# Side-chain chemistry at a minibinder–endonuclease interface

A surface that mixes charged, polar and hydrophobic groups poses a problem of compensation: a binder must cover the nonpolar patches while replacing the water it strips from the polar ones. The site examined here, on an endonuclease from Sphingomonadaceae, presented such a mixture across helices, a strand and loops. The starting design was a 75-residue minibinder with two helices.

Target sequence: MDRQPCVYILASDRNGTIYIGVTSDLMGRLYQHRSGDIPGFTSRHGVTRLVRFELFSEMLDAIAREKQLKNWRRDWKLNLVEQDNPMWDDLAMALGFDPPEPR

Starting binder sequence: DEDDDDDDDDDEYPFTIKDLLESAEDYENDLIKELKKIMKRGGGKITKRRYKYIINELKEMKDAKKKLKEMLKNQ

The two are predicted to dock like this:
């Protein structure tokens, strides 16, 4: 399908646990994260709310950005999210996903 | 007297090409682990969407690694 290199940030809650990932297919990756099918950190901590994403034309640029963001201190990551999403809205809802289940 | 290395608020300090290759390989390894789990679950519920996503992402990482290796050669 259409590839769209992307770096995305998931959160469990406002000011909660944060996960930073890279993908060429954000919609497909969100389905996997929100269904609990991806083993590891996000499934163990319920980190499913999409709070930020950044689009790129090349995958290697997205990889570099993801690595950069992973190196940032937590408060820098929180400030980045709040710059464009001060309410910590689940941006996946605008993409057509159901609201995250409170668990 | 040159210990000025505590200044970590640089905007975007570039990673080496080898650093980026490592990141790509780590992502590939995670995708391969996920694929193996799908294949081991007894088969009947492997969704076409999950399998297709993983295969496409592995192709993207292979292409990205190829570009990075070319950049390394030109270094």
């Amino acid at each position: 399908m259409d590839r769209q290199p992307c770096v995305y940030i998931l959160a469990s809650d406002r000011n909660g646990t944060i996960y930073i990932g890279v993908t060429s297919d954000l919609m497909g990756r969100l389905y996997q994260h929100r269904s609990g099918d991806i083993p590891g950190f996000t499934s163990r901590h319920g980190v499913t709310r999409l709070v930020r994403f950044e689009l790129f034309s090349e995958m290697l640029d997205a990889i570099a950005r993801e690595k950069q963001l992973k190196n940032w201190r937590r408060d820098w990551k929180l400030n980045l999210v709040e710059q464009d999403n001060p309410m910590w809205d689940d941006l996946a809802m605008a993409l057509g996903f159901d609201p995250p289940e409170p668990r | 007297d040159e210990d000025d290395d505590d200044d970590d608020d640089d905007d975007e300090y570039p990673f080496t090409i080898k650093d980026l290759l490592e990141s790509a390989e780590d992502y590939e390894n995670d995708l391969i682990k996920e694929l193996k789990k799908i294949m081991k679950r007894g088969g009947g519920k492997i969704t076409k969407r999950r399998y297709k996503y993983i295969i496409n992402e592995l192709k993207e990482m292979k292409d990205a690694k190829k570009k990075l290796k070319e950049m390394l050669k030109n270094q």

All structures and outcomes described here were computed predictions, and none was measured in a laboratory. Each variant was made from, and compared with, the best design up to that point, termed the parent sequence.

## The target's Thr23–Gln32 segment and its surroundings

The Y53D variant's predicted affinity probably sank below that of the parent sequence. Tyr53, on the binder's second helix, had hydrogen-bonded to target Thr23 and rested against Asp25, Gly28, Arg29 and Gln32. With aspartate, the binder could not be placed reliably. A short carboxylate presumably could neither cover this surface nor sit comfortably near target Asp25.

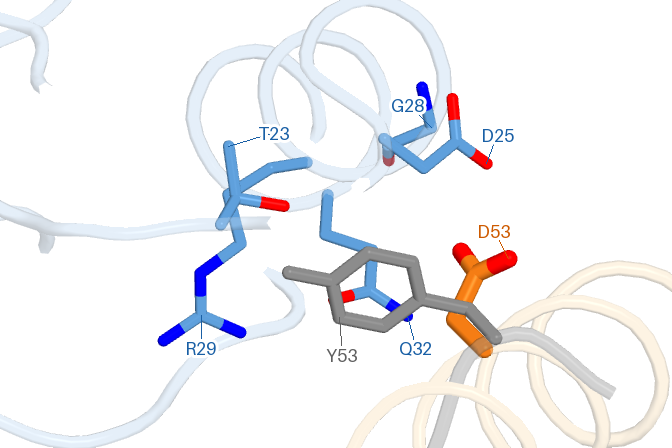
Y53D overlaid on the parent pose, with the old side chain gray, the new one orange, and target Thr23, Asp25, Gly28, Arg29 and Gln32 blue. Dashes in these pictures mark polar contacts in a single prediction; only those that persist from model to model count as bonds in the text.

The binder was changed by S23E+E57R, and the predicted consequence was impaired binding. Ser23, on its first helix, had only grazed target Ile63 and Lys67, whereas Glu57, on the second, lay against target Thr23 and hydrogen-bonded to the side chain and backbone of Ser24. No dependable complex emerged. Arginine cannot accept hydrogen bonds as a carboxylate does, a plausible cause, although the replacements were not separated.

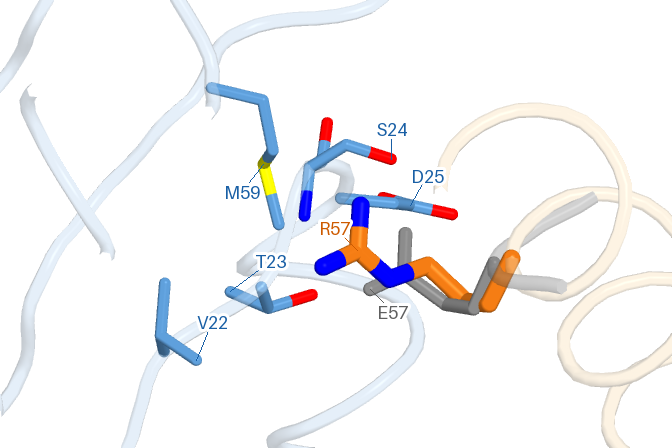
E57R overlaid on the parent pose, beside target Val22 to Asp25 and Met59.

After L31A+E57Q, the modelled binder likely bound more loosely, and its position became uncertain. Leu31, on its first helix, had no consistent target contact, though alanine may have weakened the binder's own packing. Glutamine kept the length of Glu57 without its charge, suggesting that shape alone might not sustain the bonds to target Ser24.

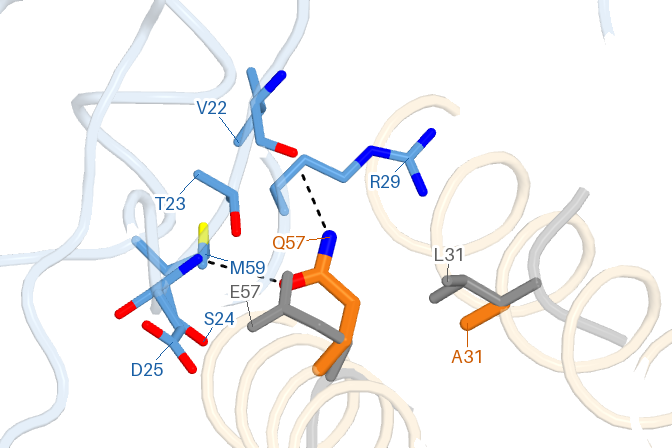
L31A+E57Q, with target Val22 to Asp25, Arg29 and Met59.

Put simply, L31D+R49V+Y53E was predicted to make the binder stick less tightly. No credible arrangement remained once the binder had lost both the Tyr53 ring and Arg49, a second-helix residue that leaned on target Tyr31. Charge at binder position 31 might also have disturbed the fold, so the cause could not be assigned.

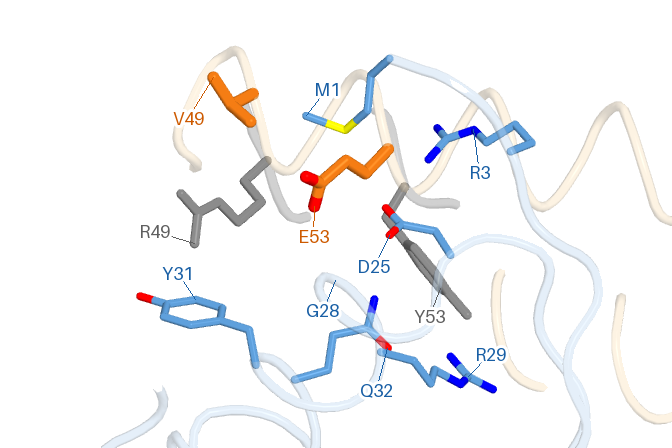
R49V+Y53E, with target residues including Asp25, Arg29, Tyr31 and Gln32.

Computed binding by the D9G+R49H variant resembled that of the parent sequence. Binder position 9, in an acidic loop, made no lasting contact in either form. His49 retained the contact with target Tyr31 and added Gly28 and Gln32, but the broader footprint brought no evident gain, and neither replacement was kept.

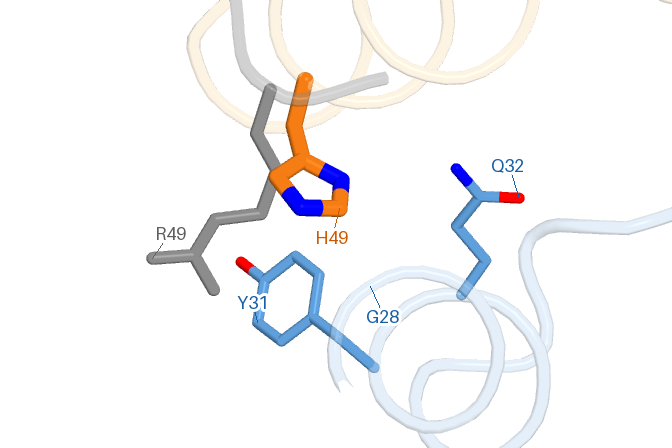
R49H, with target Gly28, Tyr31 and Gln32.

The D9E+Y53L+E60M variant's modelled affinity probably fell below that of the parent sequence. Glu60, on the binder's second helix, had formed a salt bridge with target Arg3 and touched Ser24. Methionine could not pair charges, leucine lacked the hydroxyl that Tyr53 offered target Thr23, and the binder found no reliable placement. Either loss seemed a likelier cause than the conservative loop replacement.

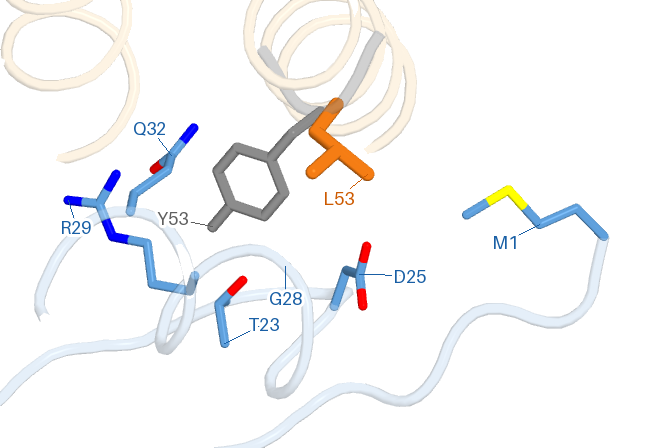
Y53L, with target residues including Thr23, Asp25, Gly28, Arg29 and Gln32.

The binder was altered by D8N+L20M+E60K, and impairment of predicted binding followed. Its loop residue Asp8 had no regular partner, while Leu20, on the first helix, rested on target Ala64. Lys60 may have been repelled by target Arg3, or Met20 may have fitted poorly, but the complex was too uncertain to tell.

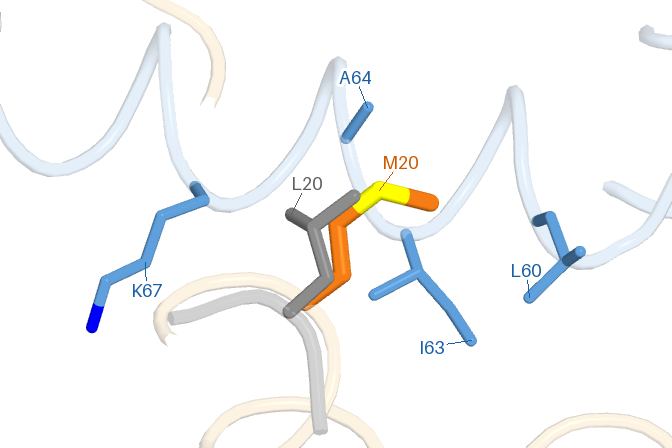
L20M, with target Leu60, Ile63, Ala64 and Lys67.

After D19N+E57R, the binder was expected to bind more loosely. Its first-helix Asp19 had merely brushed target Lys67, yet no trustworthy complex remained. Because E57R had now given this result with different companions, loss of the hydrogen bonds to target Ser24 was the simplest inference.

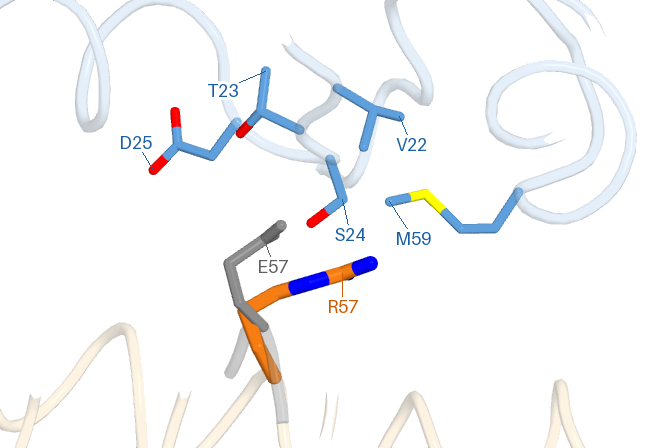
E57R superimposed on the parent pose, near target Val22 to Asp25 and Met59.

## The flanks at target Pro39 and Glu58

In short, K37I+I46V made the modelled binder stick more tightly, and this variant became the parent sequence. Ile37, on the first helix, kept lysine's contact with target Pro39, while Val46, on the second, reached target Tyr31, which isoleucine had not consistently done. Binder Glu34, Arg41 and Arg50 also gained contacts with target Ile38, Asp37 and Gln32, respectively. Better nonpolar matching at either replaced position could have contributed.

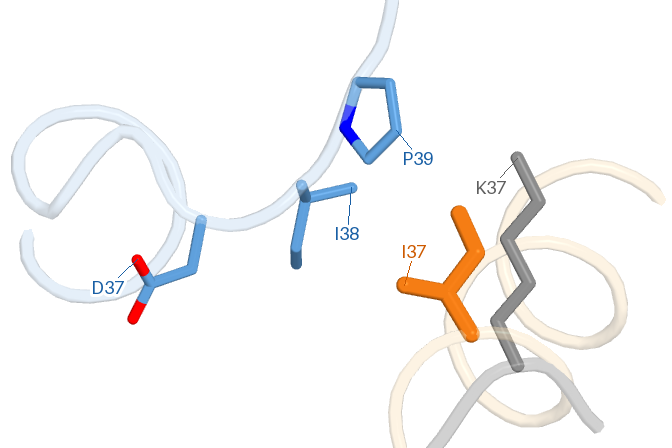
K37I, with target Asp37, Ile38 and Pro39.

Predicted binding by the K67R variant trailed that of the parent sequence. Lys67, on the binder's second helix, had paired with target Glu58 and lain against Leu60, whereas arginine held neither. The binder shifted, losing contacts that included the hydrogen bond from its Tyr27 to the backbone of target Val22, and its Arg50 approached the like-charged target Arg29. Conserving charge was apparently insufficient.

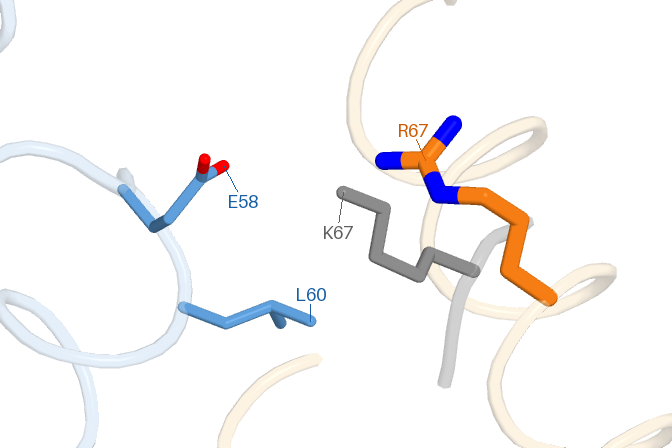
K67R, with target Glu58 and Leu60.

The R50E variant's computed affinity probably rose above that of the parent sequence, and the replacement was carried forward. Arg50, on the binder's second helix, had touched target Tyr31, hydrogen-bonded to Gln32 and Ser35, and formed a salt bridge with Asp37. Glutamate gave these up and placed negative charge near target Asp37, which also lost its salt bridge to binder Arg41. The contacts did not explain the gain.

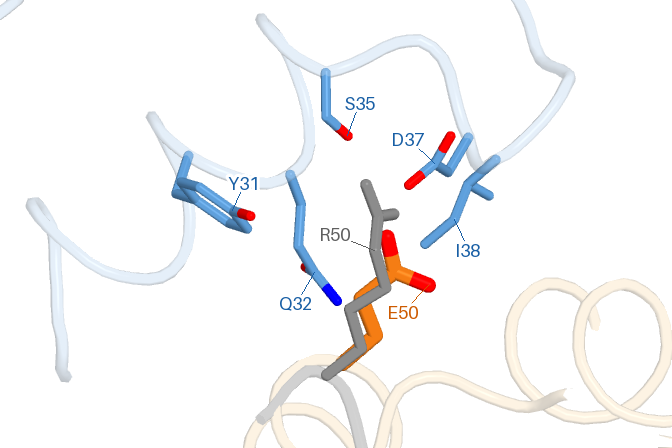
R50E, with target Tyr31, Gln32, Ser35, Asp37 and Ile38.

## The polar centre at target Ser24

The binder was changed by A24P+E57R, and what followed for predicted binding was severe impairment. In this parent sequence, Glu57 hydrogen-bonded to target Thr23 and Ser24 and paired with Arg3, while binder Ala24 only skimmed target Ile63. The variant had no well-defined placement. Proline, which lacks a backbone amide hydrogen, may have distorted the first helix and compounded the loss of the carboxylate.

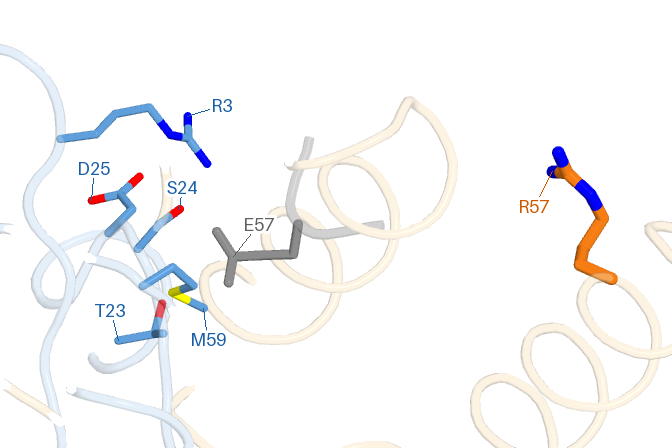
E57R overlaid on the parent pose, with target Arg3, Thr23, Ser24, Asp25 and Met59.

After I38M+E57S, the modelled binder likely bound far more loosely. Its first-helix Met38 preserved isoleucine's contact with target Ile38 and added Pro39, but Ser57 maintained none of glutamate's links to target Arg3, Thr23 and Ser24. Serine was presumably too short to reach them, although a cost from methionine could not be excluded.

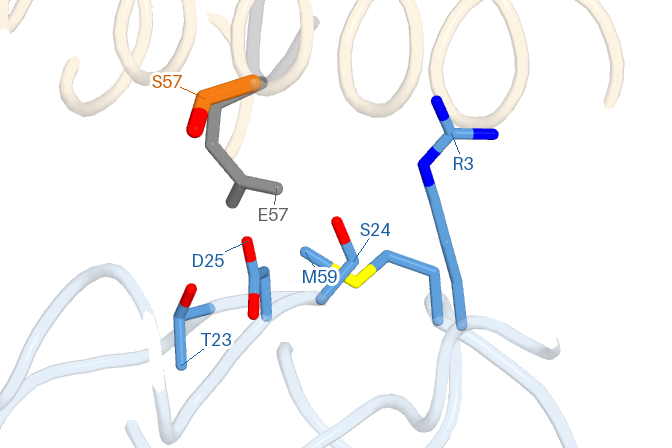
E57S, with target Arg3, Thr23, Ser24, Asp25 and Met59.

## The surfaces around target Asp37 and Met59

Put simply, I37Y+R41L was predicted to leave the binder sticking much as before, and it was not retained. Tyr37 extended the contact with target Pro39 to Ile38, while Leu41, in the loop between the binder's helices, lost arginine's hydrogen bond to the backbone of target Asp37. The effects may have cancelled, or both may have been small.

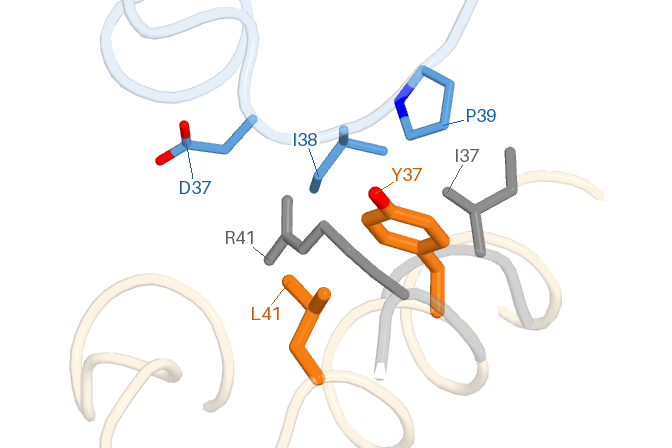
I37Y+R41L, with target Asp37, Ile38 and Pro39.

Computed binding by the I37W+E60V variant surpassed that of the parent sequence, which it replaced. Trp37 spread from target Pro39 across Asp37 and Ile38, and binder Arg41 regained its salt bridge to Asp37. Val60 surrendered the pairing with target Arg3, stayed against Ser24 and reached Met59, which binder Ala64 no longer touched. Added nonpolar burial plausibly helped, but neither replacement was tested alone.

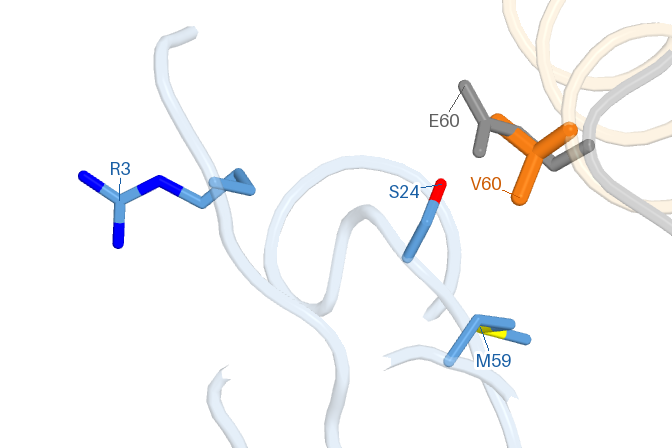
E60V, with target Arg3, Ser24 and Met59.

The R49H variant's predicted affinity probably dropped below that of the parent sequence. Histidine still met target Tyr31, but without its earlier reach to Gly28 and Gln32, and binder Arg41 lost its salt bridge to target Asp37. The effect of this replacement, previously tolerated alongside D9G, appeared to depend on the surrounding sequence.

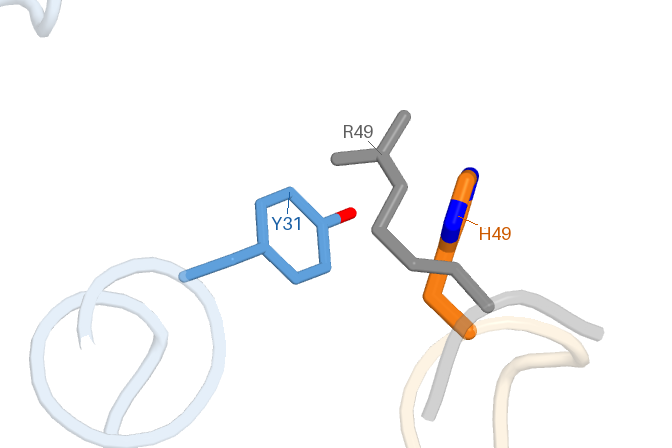
R49H, with target Tyr31.

The binder was modified by V60A+K67R, and the expected result was impaired binding. Ala60 lost target Met59 and scarcely reached Arg3 or Ser24. Arg67 settled against target Leu60, which lysine now only grazed, while binder Trp37 lost target Ile38 and binder Arg41 lost its salt bridge. Alanine was possibly too small, but K67R alone had already been unfavorable.

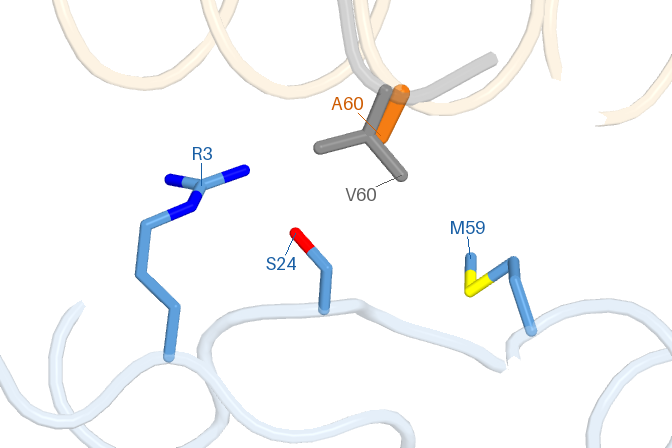
V60A, with target Arg3, Ser24 and Met59.

After Y13L+W37I+E50N, the modelled binder likely bound tighter, and all three replacements were kept. Binder loop position 13 had no persistent contact before or after, and Ile37 touched only target Ile38, a smaller footprint than tryptophan's. Where Glu50 had hardly reached target Gln32 and Ser35, Asn50 lay against Tyr31 and Gln32 and hydrogen-bonded to Ser35 and Asp37. Binder Glu34 also gained a hydrogen bond to target Gln32. A neutral amide plausibly suited this polar, partly acidic patch, although its contribution was not isolated.

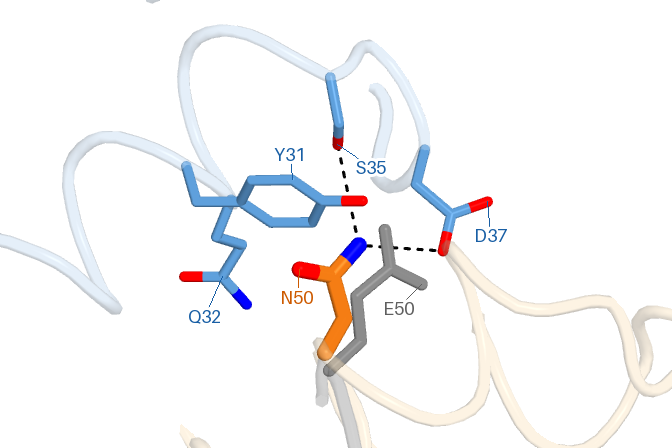
E50N, with target Tyr31, Gln32, Ser35 and Asp37.

## The interface as a whole

This last variant was the best overall. It differed from the starting design by Y13L+K37I+I46V+R50N+E60V and was predicted to bind far better.

Final binder sequence: DEDDDDDDDDDELPFTIKDLLESAEDYENDLIKELKIIMKRGGGKVTKRNYKYIINELKVMKDAKKKLKEMLKNQ

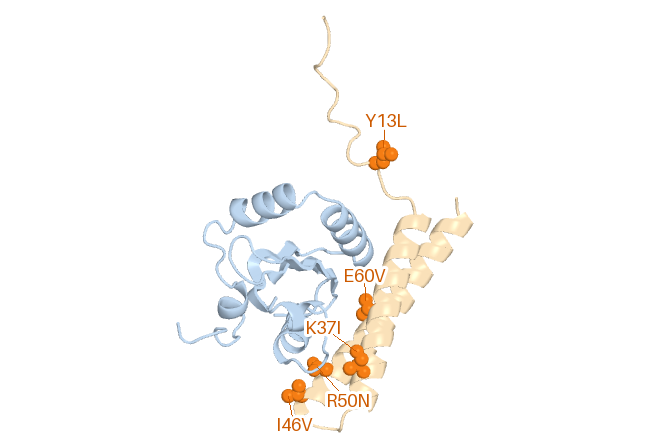
The final complex, with the target pale blue, the binder pale orange, and side chains that differ from the start as orange spheres.

The predictions favored a conserved centre: a tyrosine at binder position 53, bonding to target Thr23 and covering the adjacent helix, and a glutamate at 57, accepting hydrogen bonds from target Ser24. Every variant that altered either fared worse, although only Tyr53 was replaced alone. Binder Phe15, Leu20, Tyr27 and Met61 supplied further packing, and Glu34 paired with target Arg29, but none was tested individually.

Around this centre, on the evidence of combined replacements, the predictions favored a hydrophobic residue at binder position 37 against the target's Ile38–Pro39 loop, valines at 46 and 60 against target Tyr31 and Met59, and asparagine at 50 facing target Ser35 and Asp37. They argued against arginine at binder positions 50, 57 and 67, against histidine at 49 in the later background and, less directly, against proline within the first helix.